# Reading a minibinder's interface with an HPt domain-containing protein

An arginine projects from one helix of the target, just beyond a low patch of alanine and valine. The target is an HPt domain-containing protein from Rhodobacterales, and its binding site combines this helical surface with an exposed strand. Every structure and outcome described here comes from computation, and none has been measured.

Target sequence: MRAENVVALRLCEQIRQDAEPIAAIYRDLGTASAEHVVSRALGELALAMAGLADRVRAHDLADLDRQLRRLQGMAGPLGMVSLAEVAGDVRVCLTRADVTAFAAVWARLLRVAERSLSADTDLLDQTI

Starting minibinder, 90 residues: SKTNRDLLELIDSYASALDIIIEAAEEAIEDGDVEALEDAKGKLRVLQSQFEDAAEEFEGKLIPVKTEKKFQELMEEFDEADEEIKERLQ

This is the structural model for those sequences.
Amino acid sequence: MRAENVVALRLCEQIRQDAEPIAAIYRDLGTASAEHVVSRALGELALAMAGLADRVRAHDLADLDRQLRRLQGMAGPLGMVSLAEVAGDVRVCLTRADVTAFAAVWARLLRVAERSLSADTDLLDQTI
Amino acid sequence: SKTNRDLLELIDSYASALDIIIEAAEEAIEDGDVEALEDAKGKLRVLQSQFEDAAEEFEGKLIPVKTEKKFQELMEEFDEADEEIKERLQ
């Protein structure tokens, strides 16, 4: 006789966002200007991530290290701690020529990027 | 069930690999060996990514609550080990 104590497994991947860099932008520029700057920066990061994904999908890894470094430079000023960190992890895999690790860490980068961009949408909708 | 057995094997396998990395990190900390600690951090980050990738096939599947609890405990152990190593490298 089987107990009905089952649950659907959910992968709960936490991301770390530092709210201070964006808050500092709002303090320095005021709401209207900061919203414009932050929105533009998020859009540029999303396009950069999409471009990276397209290149990897096409097996075009020639400039990947430099593009990942650029992604880190975009993520840091927005407080996207996890995204910048995982991008660095991919760069380590490239330096070590570790193909198996690259595949797994790349998959993690895609997941973290999606969640980080979604989290910023939620942050902008909240009143502090 | 086969799904439950497969997930438990995955959990046990990665928990064992994580224990090895944690032991290496603890030795590096005791020895003051920053280079070994950086290496342990890198291995930890890769292993965690591999575990998450392997676990994706189980997303949304029904499993015993006891197994789900073991899975979440391992996810927490990865995060805790990562934070501990990062603190020691600061």

That arginine is the target's R108. The binder's second helix lies across it and the neighbouring A101, A104 and V105. A short binder strand pairs with the target's strand around V7 and L9, and the binder's third helix sits alongside. Each mutant is compared with the parent, meaning the best design so far, and edits always name binder positions.

## The paired strand and its surroundings

What happens when G60I puts a branched side chain at the start of the binder's strand?

Prediction: G60I is predicted to destabilize the complex greatly. In the parent, G60 makes a backbone hydrogen bond with target L9, whereas the mutant cannot be placed reliably on the target. Glycine allows backbone angles and close approaches that isoleucine resists, and the entry to this strand may need that freedom. The parent keeps G60.

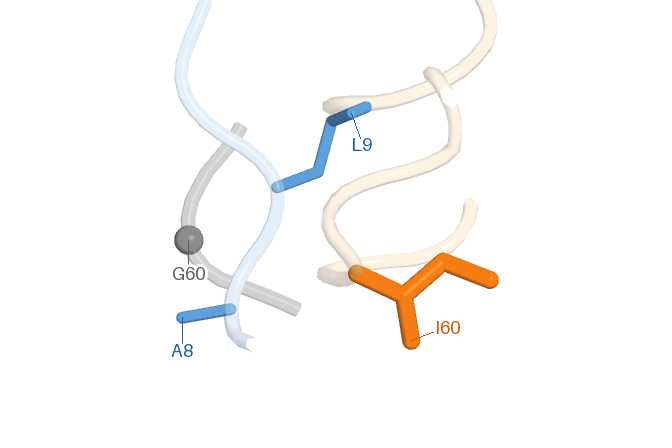
G60I overlaid on the parent's pose near target A8 and L9, with the old residue gray, the new side chain orange and target residues blue. The close-ups each come from a single predicted structure, whose polar contacts are dashed; the discussion ignores those that don't recur across predictions.

How does a charge reversal, E56K, affect the end of the second helix?

Prediction: E56K leaves predicted stability about the same. The glutamate rests against target L11 and forms a salt bridge with target R111. Lysine gives up the bridge but touches both residues, while binder E59 loses its hydrogen bond to the backbone of target L11. The charge pair seems dispensable here. The parent stands.

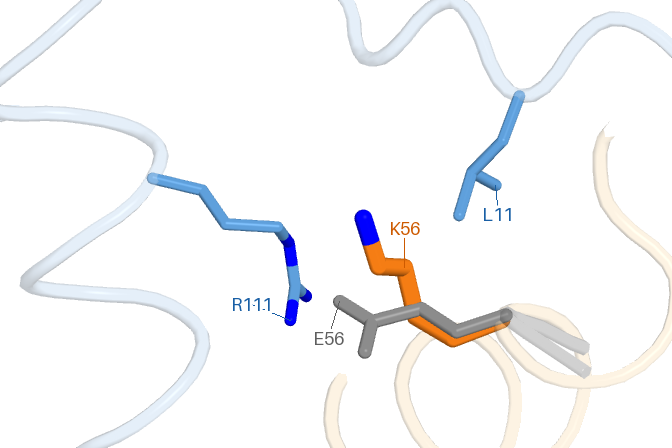
E56K beside target L11 and R111.

What follows from E68D, which shortens an acid in the third helix?

Prediction: E68D brings a large predicted loss. Binder E68 lies against target V7, and with aspartate no dependable binding arrangement emerges. Since the charge is unchanged, the cause may be shorter reach or aspartate's weaker preference for helices. The edit is dropped.

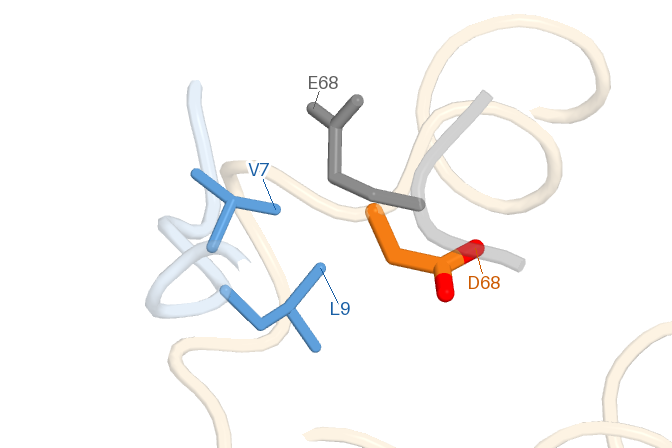
E68D overlaid on the parent's pose, with target V7 and L9.

Does the larger aromatic ring of F58W make a difference?

Prediction: F58W is predicted to be roughly neutral. Either ring only grazes target L9, so the extra bulk apparently finds little to cover. Binder L62 gains a contact with target V6, without evident benefit, and the parent keeps F58.

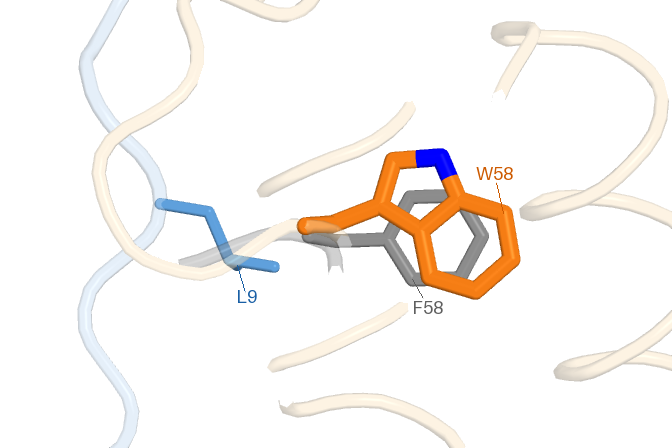
F58W next to target L9.

## Along the second helix and into the strand

What does trimming a side chain with V46A do?

Prediction: V46A is predicted to destabilize the complex severely. Binder V46 sits against target A101, and the mutant has no trustworthy docked structure. A target alanine offers little reach, so the binder probably has to supply the bulk that closes the gap between the helices. Valine stays.

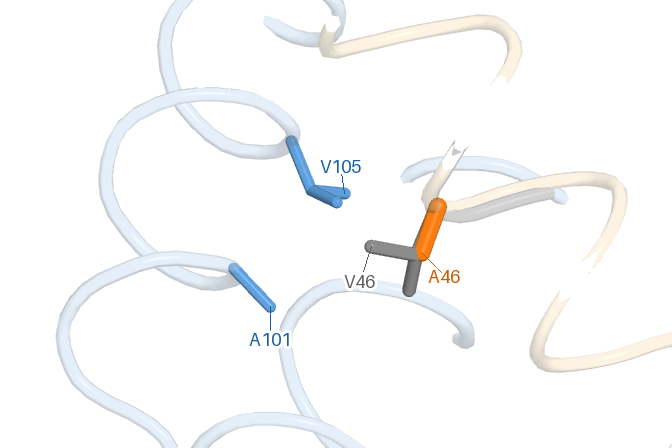
V46A overlaid on the parent's pose, facing target A101 and V105.

How does D39A, which removes a charge earlier in that helix, fare?

Prediction: Little change is predicted for D39A. Aspartate and alanine both make only glancing contact with target R96, which suggests that the opposite charges contribute little in this parent. The edit is not carried forward.

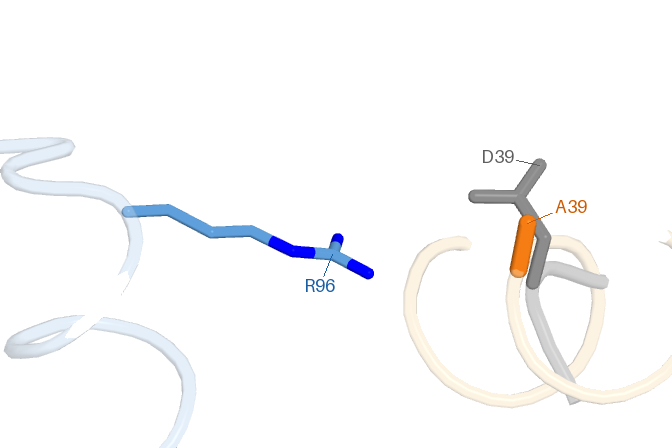
D39A near target R96.

What if P64S replaces the proline in the binder's strand?

Prediction: P64S gives neither a clear predicted gain nor a loss. Proline brushes target N5 and V6, and serine brushes these and target V7. Neither engages them closely, and the rigid ring does not appear essential. The parent is unchanged.

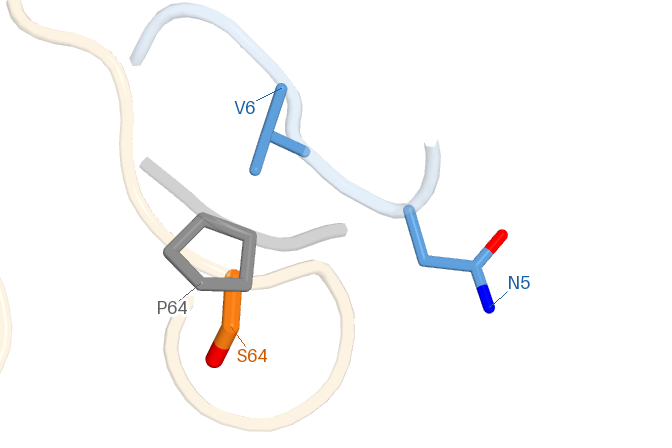
P64S alongside target N5 and V6.

What comes of E56L, which swaps an acid for a hydrocarbon side chain?

Prediction: E56L is predicted to stabilize the complex. Leucine forfeits the salt bridge with target R111 and rests against both that arginine and target L11. Binder S49 also gains a hydrogen bond to target R108. Lysine at position 56 touches the same two residues without benefit, so the advantage plausibly comes from covering nonpolar surface without bringing a positive charge near the arginine. This mutant becomes the parent.

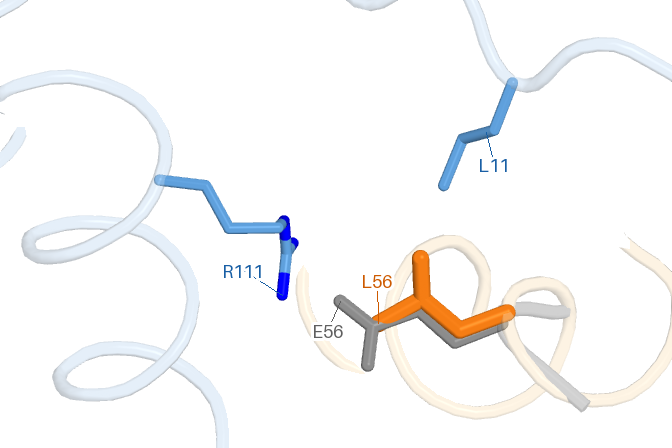
E56L with target L11 and R111.

## Around the target's arginines and strand

How does the complex respond to Q72K in the third helix?

Prediction: Q72K produces a predicted loss. In this parent, Q72 lightly touches target R10. Lysine holds no lasting contact with the target, and binder M75 loses its packing against target L11. A positive charge near the arginine may unsettle this part of the helix. Glutamine is retained.

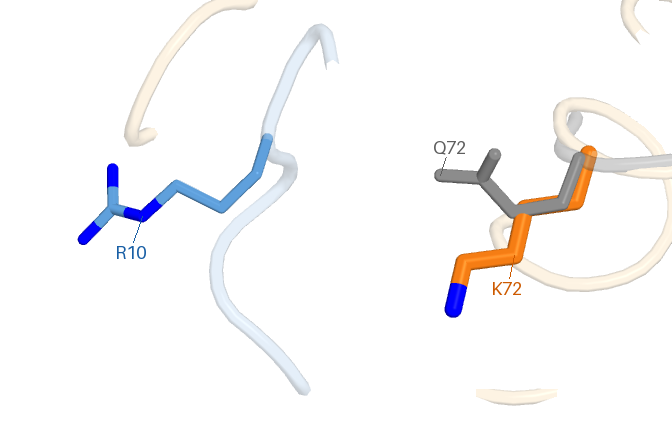
Q72K near target R10.

What is the effect of Q48S, a shorter polar side chain in the second helix?

Prediction: A large loss is predicted for Q48S. Binder Q48 lies along target R108, while the mutant's position on the target is uncertain. Serine is probably too short to cover the arginine and also favors helices less than glutamine does. The parent keeps Q48.

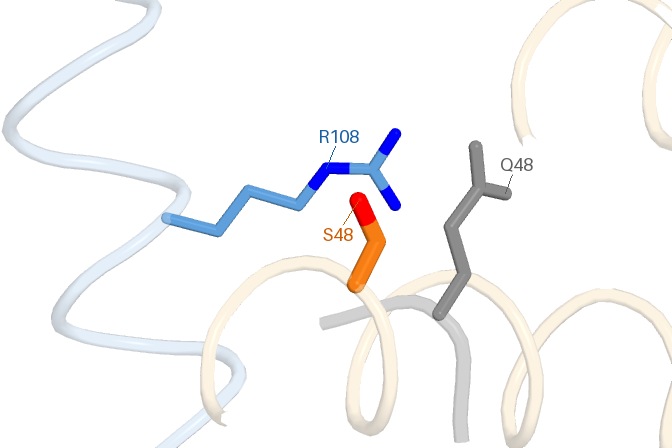
Q48S overlaid on the parent's pose beside target R108.

What happens when R45Y trades a positive charge for an aromatic ring?

Prediction: R45Y is predicted to destabilize the complex. Binder R45 forms salt bridges with target E85 and D89, though it lies near the like charge of target R108. Tyrosine hydrogen bonds to target D89 and touches it along with C93 and V105. Binder E38 and V46 pick up target R96 and T100 respectively, but binder S49 loses its hold on target V105 and R108. The new contacts apparently cannot repay those given up, and arginine stays.

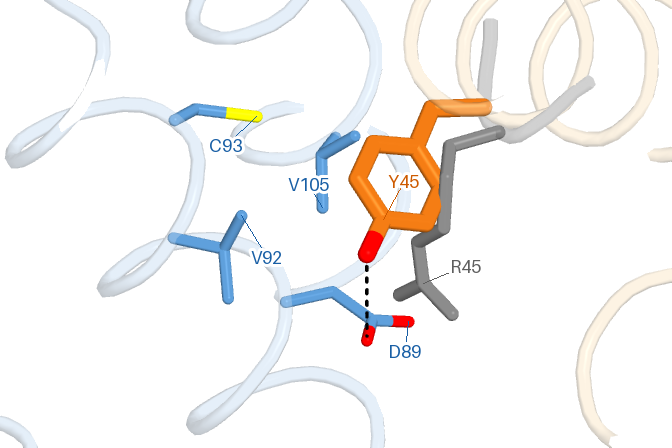
R45Y, with the parent overlaid on the mutant's pose, near target D89, V92, C93 and V105.

What does I63R do by placing a charge in the binder's strand?

Prediction: I63R leads to a steep predicted loss. Binder I63 pairs its backbone with target V7 and sets its side chain against target L9. No convincing complex is found with arginine. Although it could make the same backbone bond, its long charged side chain probably suits this nonpolar spot poorly. The edit is discarded.

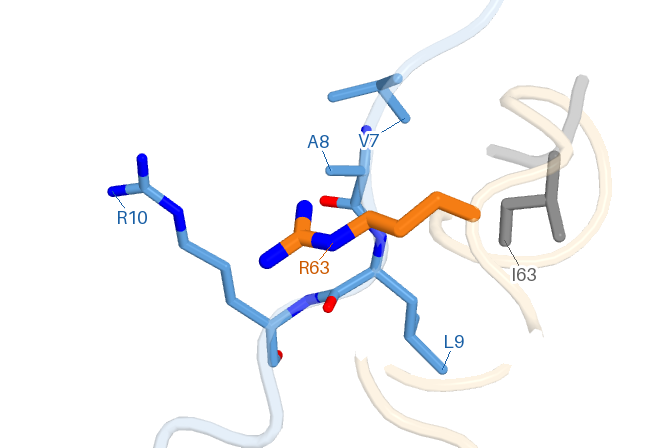
I63R overlaid on the parent's pose, with target V7, A8, L9 and R10.

What results when S49A removes a hydroxyl from the middle of the second helix?

Prediction: S49A yields a predicted gain. Serine contacts target A104, V105 and R108 and hydrogen bonds to the last. Alanine keeps the packing without that bond, and a salt bridge between binder D53 and target R111 also disappears. The contacts alone do not explain the gain, though alanine's helix preference and the largely nonpolar surroundings may. The parent now carries S49A/E56L.

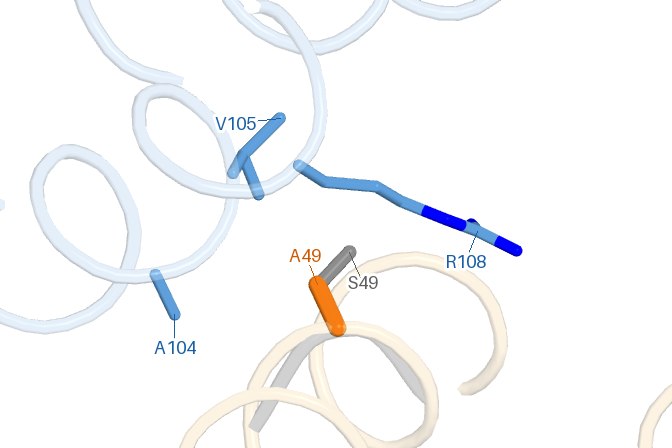
S49A facing target A104, V105 and R108.

How does the strand respond to the bulky ring of P64W?

Prediction: P64W is predicted to destabilize the complex sharply. Proline only skims target E4, N5 and V6, yet the tryptophan mutant cannot be docked with confidence. Because serine is tolerated here, crowding is a likelier cause than the removal of proline. The parent keeps P64.

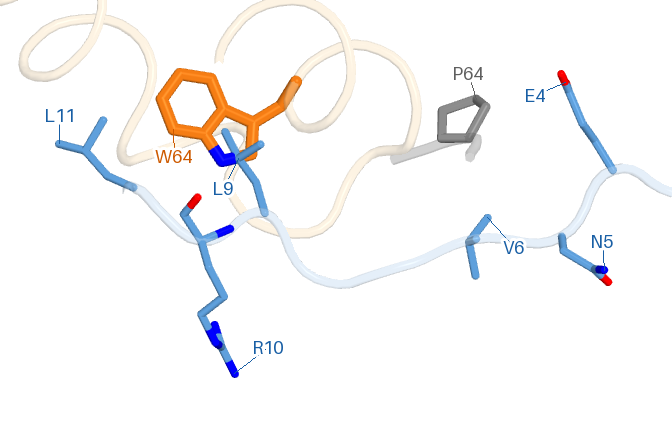
P64W overlaid on the parent's pose, with target E4, N5, V6, L9, R10 and L11.

## The helical face and its flanks

What does Q50Y do opposite the target's alanine patch?

Prediction: Q50Y comes out as a predicted loss. Glutamine touches target A104. Tyrosine keeps that contact, reaches target T100 and A101, and hydrogen bonds to the latter's backbone. These added contacts do not account for the outcome, a reminder that touching more of the target need not help. Glutamine remains.

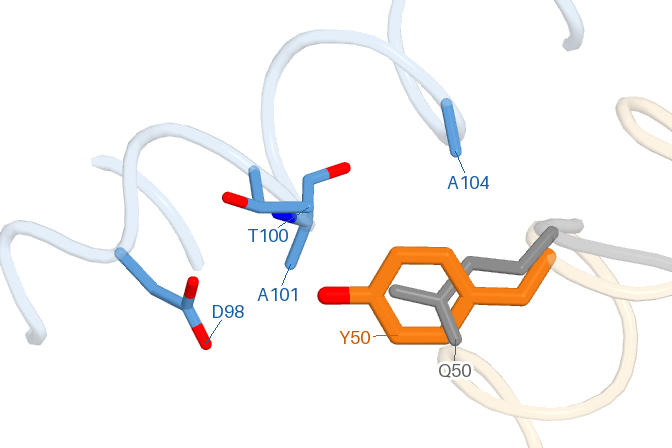
Q50Y near target D98, T100, A101 and A104.

How does Q48S fare now that its neighbour in the binder is A49?

Prediction: Q48S is again predicted to destabilize the complex greatly. The parent's glutamine still leans on target R108, and the serine mutant again lacks a reliable placement. The value of the longer side chain seems to hold with either neighbour, and the parent stands.

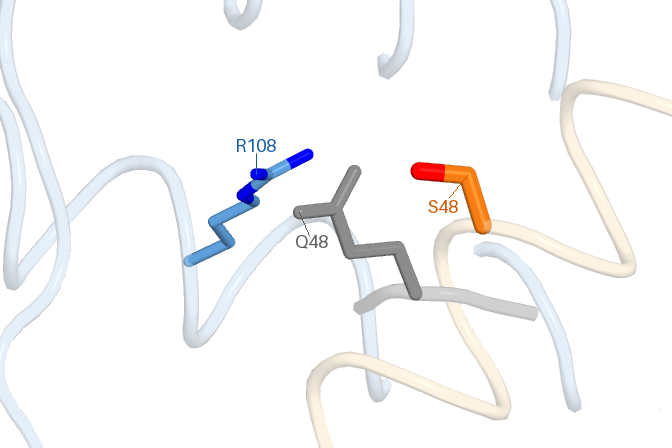
Q48S overlaid on the current parent's pose, with target R108.

What happens when R45L makes this position purely nonpolar?

Prediction: R45L incurs a large predicted loss. Leucine contacts target D89, V92, C93 and V105, but the salt bridges to target E85 and D89 are gone. Binder Q48 and A49 let go of target R108, and binder Q50 of target A104, although binder E59 gains packing against target L11. Tyrosine keeps a polar bond to target D89 and costs less, which suggests that the acids need a partner. R45 is kept.

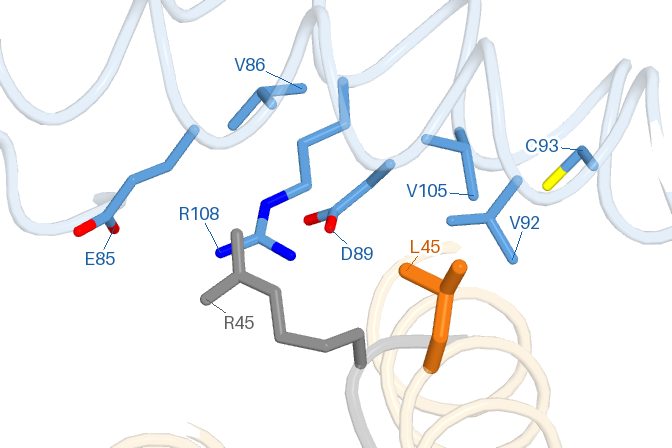
R45L among target E85, V86, D89, V92, C93, V105 and R108.

What follows when E68I offers the target's strand a branched hydrophobic side chain?

Prediction: E68I is predicted to destabilize the complex. Isoleucine keeps glutamate's contact with target V7 and adds L9. Binder A55 and E59 gain contact with target L11, and binder D53 pairs with target R111. However, binder I63 loses its packing on target L9, binder V65 its contact with target V6, and binder Q72 its bond to the backbone of target R10. The new side chain may displace neighbours that already fit. The parent keeps E68.

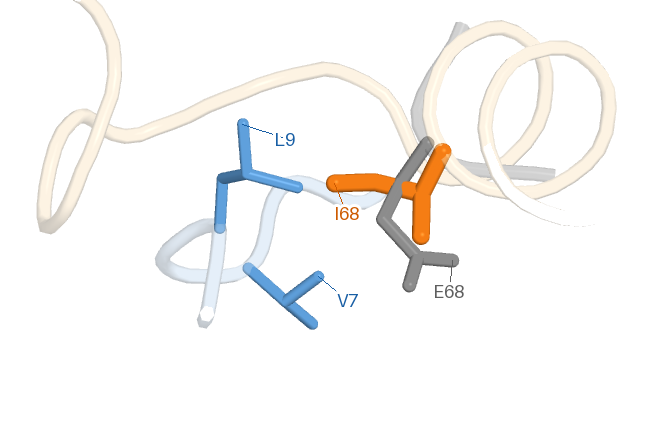
E68I beside target V7 and L9.

What does G42Y do by replacing a glycine in the second helix?

Prediction: G42Y is predicted to stabilize the complex. Glycine has no persistent target contact, whereas tyrosine lies against target V92, C93 and R96 and hydrogen bonds to target D98. The ring seems to fill unused space while its hydroxyl finds a polar partner, and replacing glycine may also steady the helix. This edit is kept.

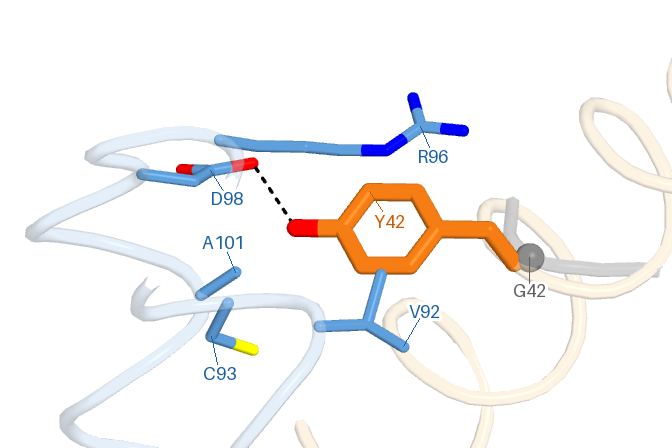
G42Y with target V92, C93, R96, D98 and A101.

## The whole interface

The best design overall is G42Y/S49A/E56L, with a confidently modelled interface and a large predicted gain over the start.

Final sequence: SKTNRDLLELIDSYASALDIIIEAAEEAIEDGDVEALEDAKYKLRVLQAQFEDAALEFEGKLIPVKTEKKFQELMEEFDEADEEIKERLQ

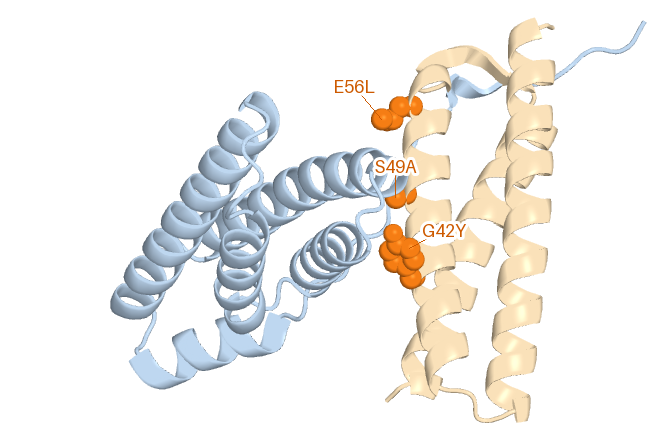
The final complex, with the target pale blue, the binder pale orange and the side chains of G42Y/S49A/E56L as orange spheres.

Along the binder's second helix, the predictions favor tyrosine at 42 to cover target V92, C93 and R96, arginine at 45 to pair with target E85 and D89, and valine at 46 to reach target A101. They prefer glutamine at 48 against target R108, alanine at 49 and glutamine at 50 over target A104, and leucine at 56 against target L11 and R111.

At the paired strand, they favor glycine at binder position 60, a nonpolar isoleucine at 63 and glutamate at 68 beside target V7, with glutamine at 72 nearby. Binder positions 39 and 58 tolerate the edits tried, and 64 accepts a small serine.

The predictions argue against shortening binder residues 46, 48 or 68, adding bulk at 50, 60 or 64, making 68 hydrophobic, removing the positive charge at 45, or introducing one at 63 or 72. New packing is favored where it fills open space and leaves the strand pairing and the contacts around target R108 in place.